The target was a PaaI family thioesterase from Nocardia.

Target sequence: METVDEQQERRRRWFREHWERNVAFNAFAGLVIDQWDDMAVAMRLPYRKELSAHDGIFHGGVVAAVIDTCASGAVMAGHDFVKGSRLTTISLSVQYFSVAPGEDLRAVGTCLRRGRSVHFAEARIYGWESGKLVASGQVAVNIAGERPGLEPITATDSSAGSRFR

Starting binder sequence: SQKEKELAELEAEADEARARLKEKAKNGELTDKEERFLRRLKKRFKRMLKEAREAKKAGDPDAEAMIERAFDKSTFLEVVLD

Here is the predicted structure of the unmutated complex.
Amino acid sequence: METVDEQQERRRRWFREHWERNVAFNAFAGLVIDQWDDMAVAMRLPYRKELSAHDGIFHGGVVAAVIDTCASGAVMAGHDFVKGSRLTTISLSVQYFSVAPGEDLRAVGTCLRRGRSVHFAEARIYGWESGKLVASGQVAVNIAGERPGLEPITATDSSAGSRFR
Amino acid sequence: SQKEKELAELEAEADEARARLKEKAKNGELTDKEERFLRRLKKRFKRMLKEAREAKKAGDPDAEAMIERAFDKSTFLEVVLD
């Protein structure tokens, strides 16, 4: 029988795979997750011409999408799944500071505050080679209900169930 | 290689530091000594990254993997020392 902590960890691993492989934009863009835990989510976005605006510069909308997914990923990577599993972005703000022409991007996301259903996070985007701060942004997300294909955390003390085994 | 050995040692130190200090860092409870220790570790990663980037410019085929490994282990330091 699986403990509550084991159920939580299994969902964190499930969402890491889901973020990288099953969120259609993330898979299309080629995002790679380098770190996924309750401290931070780190991602790399390899440069591709199809994601650029001009002269090797990533489209600002692509940078915004990376901020959204990296920051919201940081909420999920440390989330208490007793509170649900279906995430929706409520708001996104982005500040653009610099460009890193021809560079892959490195994104680092952290959760700033966890609420009952609304959570706040930020992400910072750097040029992979230069380390220049390209952009930063903040998101608010709602997490409630259960994602199709995931069952709720069994929060009951199922130690009575383990006796029956 | 000597570079591989140095990176492996740095990775082990980062893993130990993370295991020991993660919860204190999350709670904003690092002491001044602990913060200074982590800042020194961050500087060592920064130097390793600089060297790996120069090796990449020189065509070393292992340099990209070294950059990736260094970021993987140093992200914790960036987050807590921000």

All structures and binding outcomes described here were computed rather than measured.

## Mutant 1: E78K

Once E78K was made, the binder was predicted to grip the target far more loosely than the starting design did. Glu78, on the binder's third helix, had formed a salt bridge with Arg106 on a strand of the target. The lysine mutant could not be placed reliably on the target, although repulsion between lysine and arginine was a plausible cause. The mutation was dropped.

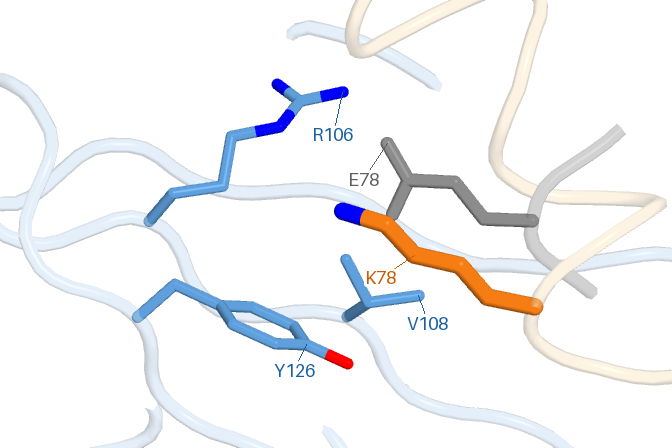
E78K beside target Arg106, Val108 and Tyr126, with the old side chain in gray, the new one in orange and target residues in blue. Here and below, any dashes link polar atoms that lie close in one sampled model; the description keeps to bonds found in a majority of the models.

## Mutant 2: E64P

Given E64P, the binder was expected to bind worse. Glu64, also on the third helix, had made a salt bridge with target Arg44 and a hydrogen bond to target Trp128, despite lying near the like-charged target Glu129. Proline made no lasting contact, and binder Glu68 lost its own salt bridge with Arg44. These losses probably outweighed any relief from repulsion, and the starting design was retained.

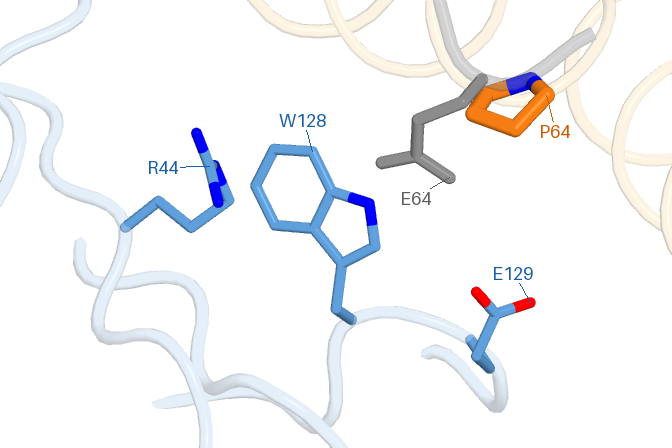
E64P shown with target Arg44, Trp128 and Glu129.

## Mutant 3: I67Q

With I67Q, predicted binding weakened sharply. Ile67, on the third helix, had rested against Trp128 in a loop of the target. No dependable complex emerged with glutamine, whose polar amide was presumably a poor substitute for a hydrocarbon side chain against the indole ring. Isoleucine was left in place.

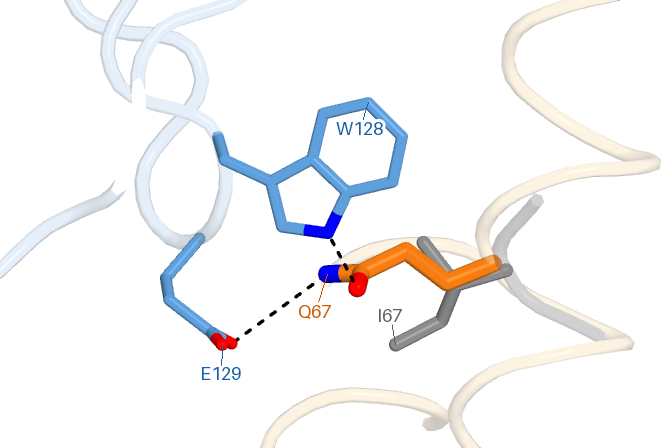
The I67Q site next to target Trp128 and Glu129.

## Mutant 4: R53T

After R53T, the modelled grip was much looser than that of the best design so far. From the binder's second helix, Arg53 had hydrogen-bonded to the backbone of target Trp128 and Glu129 and lain against Glu129. Threonine is much shorter and uncharged, and may have been unable to reach this loop, but the mutant's position was too uncertain to tell. It was discarded.

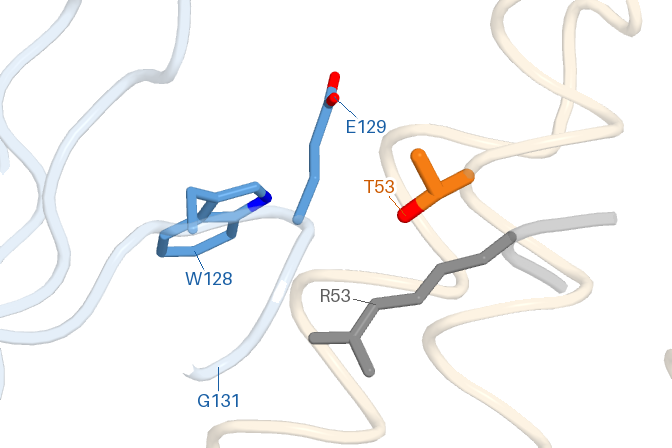
R53T with target Trp128, Glu129 and Gly131.

## Mutant 5: F71Y

When the binder was given F71Y, it was predicted to bind better. Phe71, on the third helix, had packed against target Arg106 and Trp128. Tyrosine preserved that packing and added a hydrogen bond to the backbone of Trp128, while binder Arg53 gave up its bond to the same residue's backbone. The gain probably came from adding a hydroxyl without sacrificing the aromatic ring. This mutant became the best design so far.

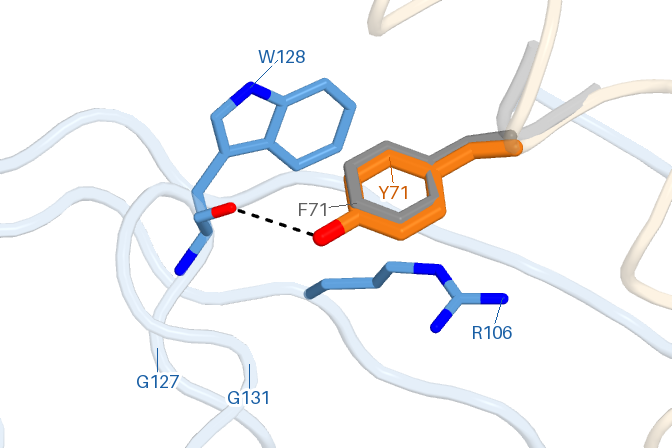
F71Y among target Arg106, Gly127, Trp128 and Gly131.

## Mutant 6: E64Q

With E64Q, computed binding weakened relative to the F71Y design. Glutamate had paired with target Arg44 and hydrogen-bonded to target Trp128, whereas glutamine only grazed these residues and target Glu129. Since the two side chains are almost the same size, the result suggested that the negative charge mattered, consistent with the proline mutant. Glu64 was kept.

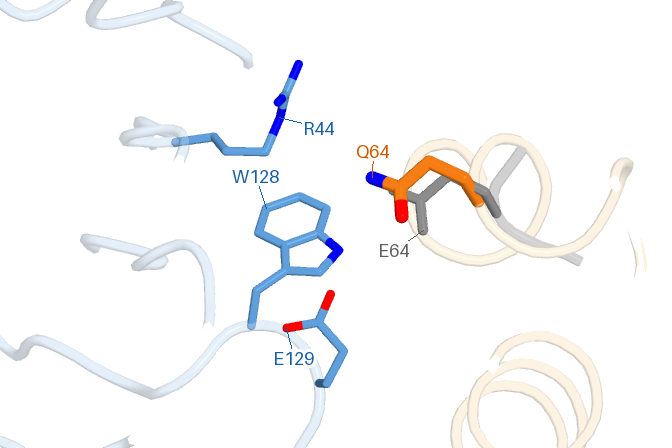
E64Q in relation to target Arg44, Trp128 and Glu129.

## Mutant 7: Y71D and D72H

Once Y71D and D72H were made together, the binder was predicted to hold the target far more loosely than the best design so far. Asp71 touched target Arg106 and formed a salt bridge with it, but lost tyrosine's packing and hydrogen bond at target Trp128. Binder Asp72 had scarcely reached target Asp34 and Gln35, whereas His72 packed against Asp34 and hydrogen-bonded to its side chain and backbone. Binder Glu78 also gained a hydrogen bond to target Tyr126.

The new polar contacts apparently could not compensate for what was lost, although the effects of the two mutations could not be separated. Neither was carried forward.

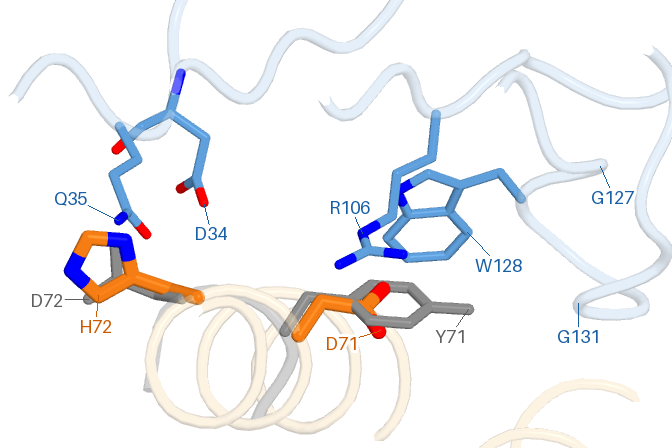
Y71D and D72H with target Asp34, Gln35, Arg106, Gly127, Trp128 and Gly131.

## Mutant 8: Y71Q

Given Y71Q, the binder was expected to bind much worse. Glutamine still lay against target Arg106 but neither packed on target Trp128 nor bonded to its backbone. Binder Arg53 recovered its hydrogen bond to that backbone without rescuing the mutant. A flexible polar side chain thus seemed unable to replace the broad face of the ring, and tyrosine stayed.

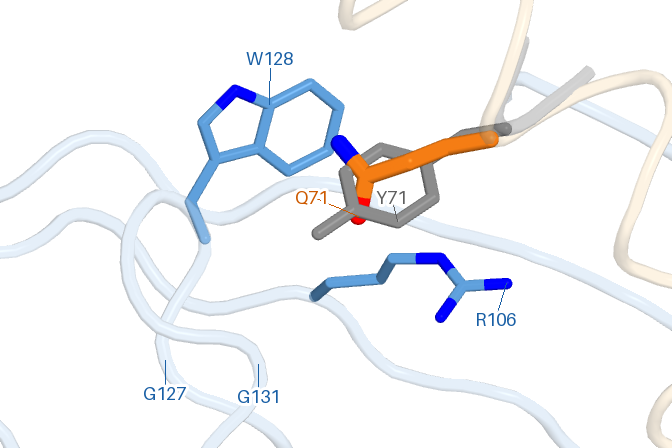
Y71Q near target Arg106, Gly127, Trp128 and Gly131.

## Mutant 9: E78Q

With E78Q, binding was predicted to weaken. In place of glutamate's salt bridge with target Arg106, glutamine formed hydrogen bonds to Arg106 and target Tyr126 and packed against the latter. These neutral contacts appeared to be worth less than the charge pair, in keeping with the larger loss when the charge had been reversed. The mutation was not adopted.

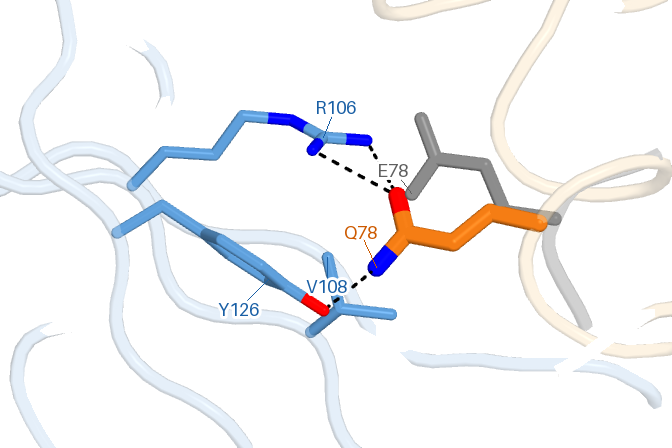
E78Q alongside target Arg106, Val108 and Tyr126.

## Mutant 10: Y71G

After Y71G, the predicted grip was far looser than that of the best design so far. Glycine removed the ring that had packed on target Arg106 and Trp128, along with the hydroxyl that bonded to the Trp128 backbone, and no reliable binding arrangement was found. Because glycine also tends to destabilize helices, both the interface and the third helix may have suffered. The mutant was set aside.

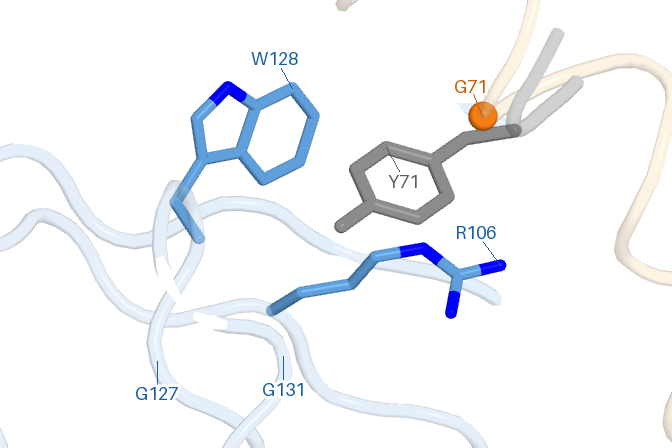
The Y71G site with target Arg106, Gly127, Trp128 and Gly131.

## Mutant 11: V79Q

When given V79Q, the binder was expected to bind considerably worse. Val79, near the end of the third helix, had packed against Thr110 on a target strand. The mutant's placement was uncertain, so it could only be inferred that this site suited a compact nonpolar side chain better than a longer polar one. Valine was retained.

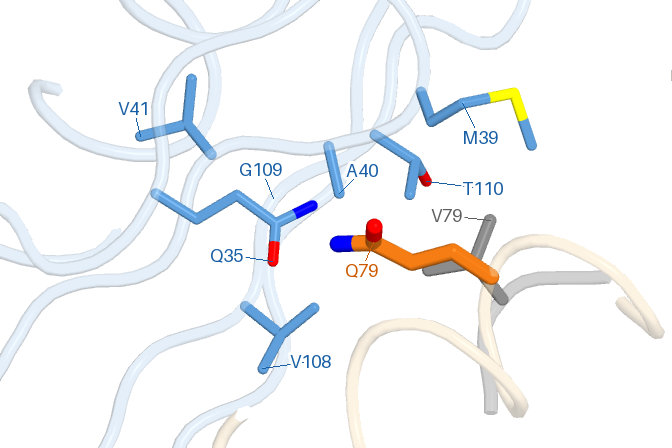
V79Q laid onto the earlier design's pose, with target Gln35, Met39, Ala40, Val41, Val108, Gly109 and Thr110.

## Mutant 12: E78D

With E78D, modelled binding weakened. Aspartate formed a salt bridge with target Arg106 just as glutamate had, so the contacts did not explain the decline. Being one methylene shorter, it may have met the arginine at a less favorable geometry, and it is also a poorer helix former. Glu78 remained in the design.

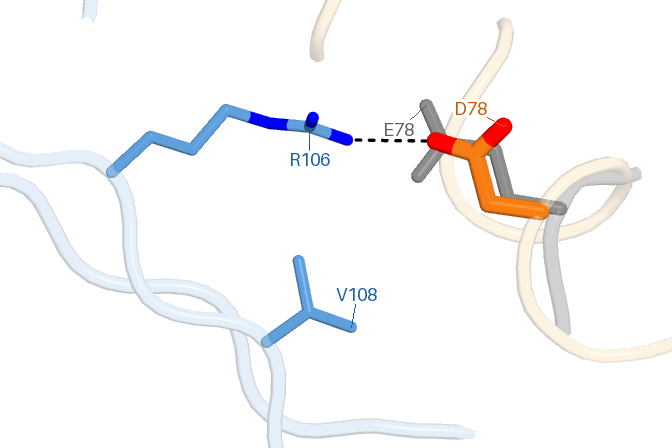
E78D facing target Arg106 and Val108.

## Mutant 13: Y71E

Once Y71E was made, the computed grip was much looser than that of the best design so far. Glutamate could in principle have paired with target Arg106, but no credible complex was obtained. As with the other nonaromatic replacements, losing tyrosine's packing and hydrogen bond at target Trp128 was the likely cause. The mutation was rejected.

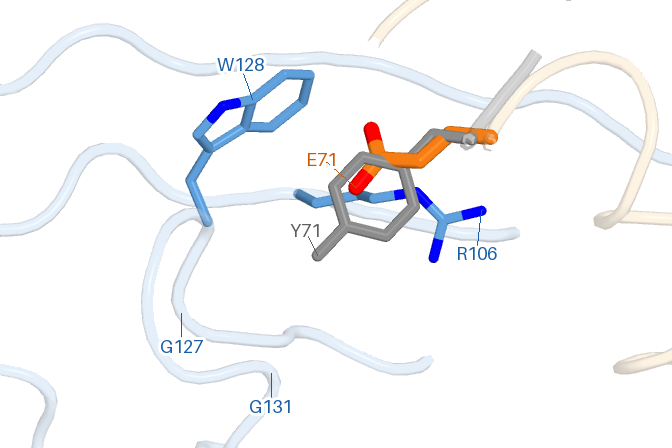
Y71E shown with target Arg106, Gly127, Trp128 and Gly131.

## Mutant 14: I67F

Given I67F, the binder was predicted to bind better. Isoleucine had packed on target Trp128, and phenylalanine extended this contact to target Glu129. Elsewhere, binder Arg53 lost its hydrogen bond to the Glu129 backbone, binder Lys56 stopped packing on Glu129, and binder Glu23 no longer lay close to the like-charged target Asp38.

Considered with the glutamine mutant, this suggested that position 67 rewarded a broad nonpolar surface against the target loop, although reduced repulsion may have contributed. The design carrying F71Y and I67F became the best design so far.

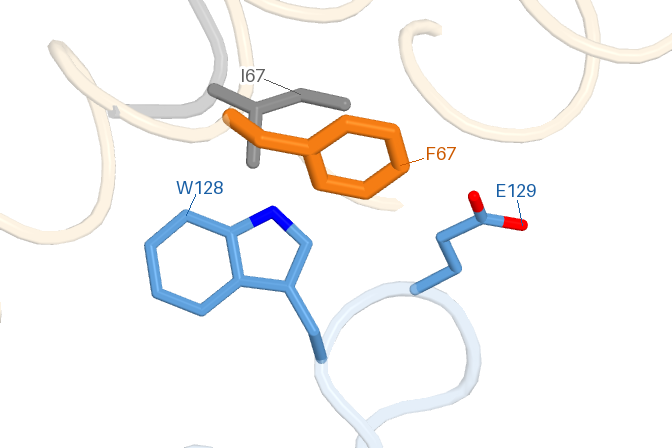
I67F beside target Trp128 and Glu129.

## Mutant 15: E34D and E68K

With E34D and E68K together, predicted binding improved. Binder position 34, on the second helix, made no persistent target contact as either glutamate or aspartate. On the third helix, Glu68 had paired with target Arg44 and packed on target Trp128, whereas Lys68 formed a salt bridge with target Asp34 instead. Binder Asp72 now lay near that same negative residue. Packing was also lost between binder Arg53 and target Ser130, and between target Met39 and binder Val79 and Val80.

The new salt bridge offered a possible explanation, but neither mutation was tested alone, so neither could be credited. Both were carried into the best design so far.

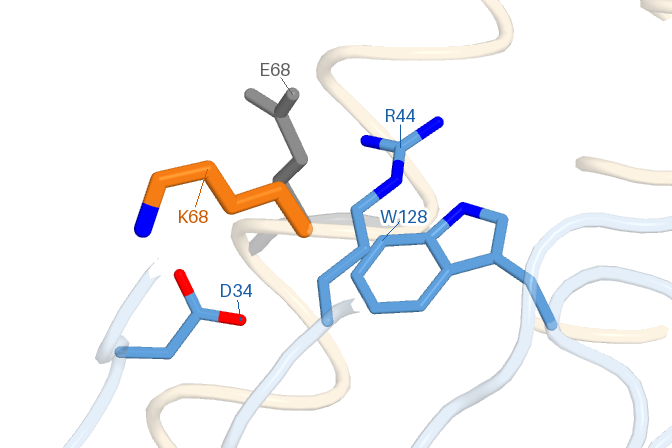
E68K with target Asp34, Arg44 and Trp128.

## Mutant 16: Y71F

After Y71F, the binder was expected to grip the target far more loosely than the best design so far. This reversion kept the ring but removed the hydroxyl that bonded to the backbone of target Trp128, and the complex could no longer be modelled with confidence. Phenylalanine had been tolerated in the starting design, so the intervening mutations may have increased reliance on the hydroxyl, perhaps because binder Arg53 had lost its hydrogen bonds to the same loop. Tyr71 was kept.

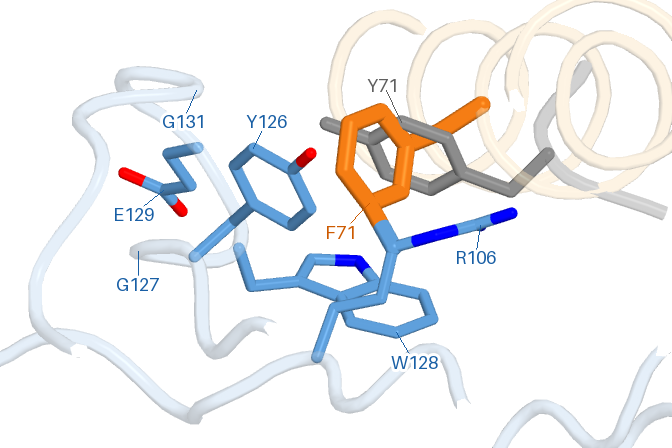
Y71F among target Arg106, Tyr126, Gly127, Trp128, Glu129 and Gly131.

## Mutant 17: R18N

When the binder was given R18N, it was predicted to bind much worse. Arg18, on the first helix, had formed a salt bridge with target Asp37. The mutant had no well-defined position on the target, plausibly because the short, neutral asparagine could supply neither the reach nor the charge for that pairing. Arginine was retained.

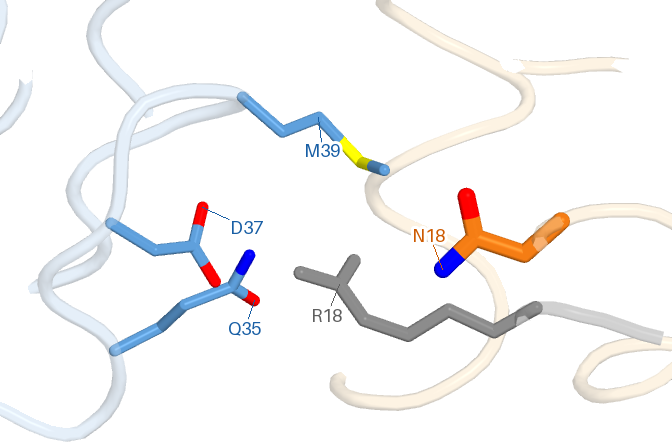
R18N near target Gln35, Asp37 and Met39.

## The final design and the target's preferences

The best design overall was mutant 15, which carried E34D, I67F, E68K and F71Y. Its interface was modelled with confidence, and it was predicted to bind far better than the starting design.

Final binder sequence: SQKEKELAELEAEADEARARLKEKAKNGELTDKDERFLRRLKKRFKRMLKEAREAKKAGDPDAEAMFKRAYDKSTFLEVVLD

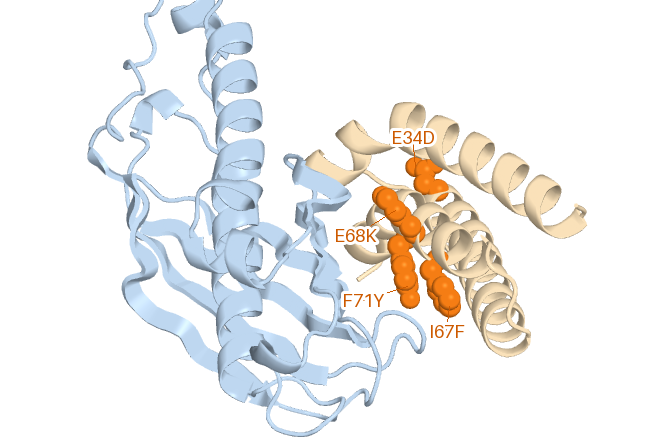
The whole final complex, with the target in pale blue, the binder in pale orange and the side chains that differ from the start as orange spheres.

The predictions favored an interface carried mainly by the binder's third helix, with aromatic side chains against target Trp128. Phenylalanine suited position 67, and tyrosine suited position 71, where it combined packing on target Arg106 and Trp128 with a backbone hydrogen bond. Further along, compact nonpolar Val79 was preferred to glutamine against target Thr110.

Around this packing, the predictions favored complementary charges on long side chains: binder Glu64 for target Arg44, binder Glu78 for target Arg106, and binder Arg18 for target Asp37. Lys68 opposite target Asp34 was favored only as tested, together with E34D. Arginine was preferred to threonine at position 53, although it made no steady target contact in the final design. Other contacts went untested, including the salt bridges from binder Lys22 and Lys26 to target Asp38, from binder Lys56 to target Glu129, and from binder Asp82 to target Arg124.

The changes to avoid, according to the predictions, were glutamine at positions 67 or 79, any of the tested replacements for Tyr71, loss of charge at positions 18, 53 or 64, and neutralizing, reversing or shortening Glu78. New polar contacts did not make up for losing the aromatic packing at position 71 or the salt bridge at position 78.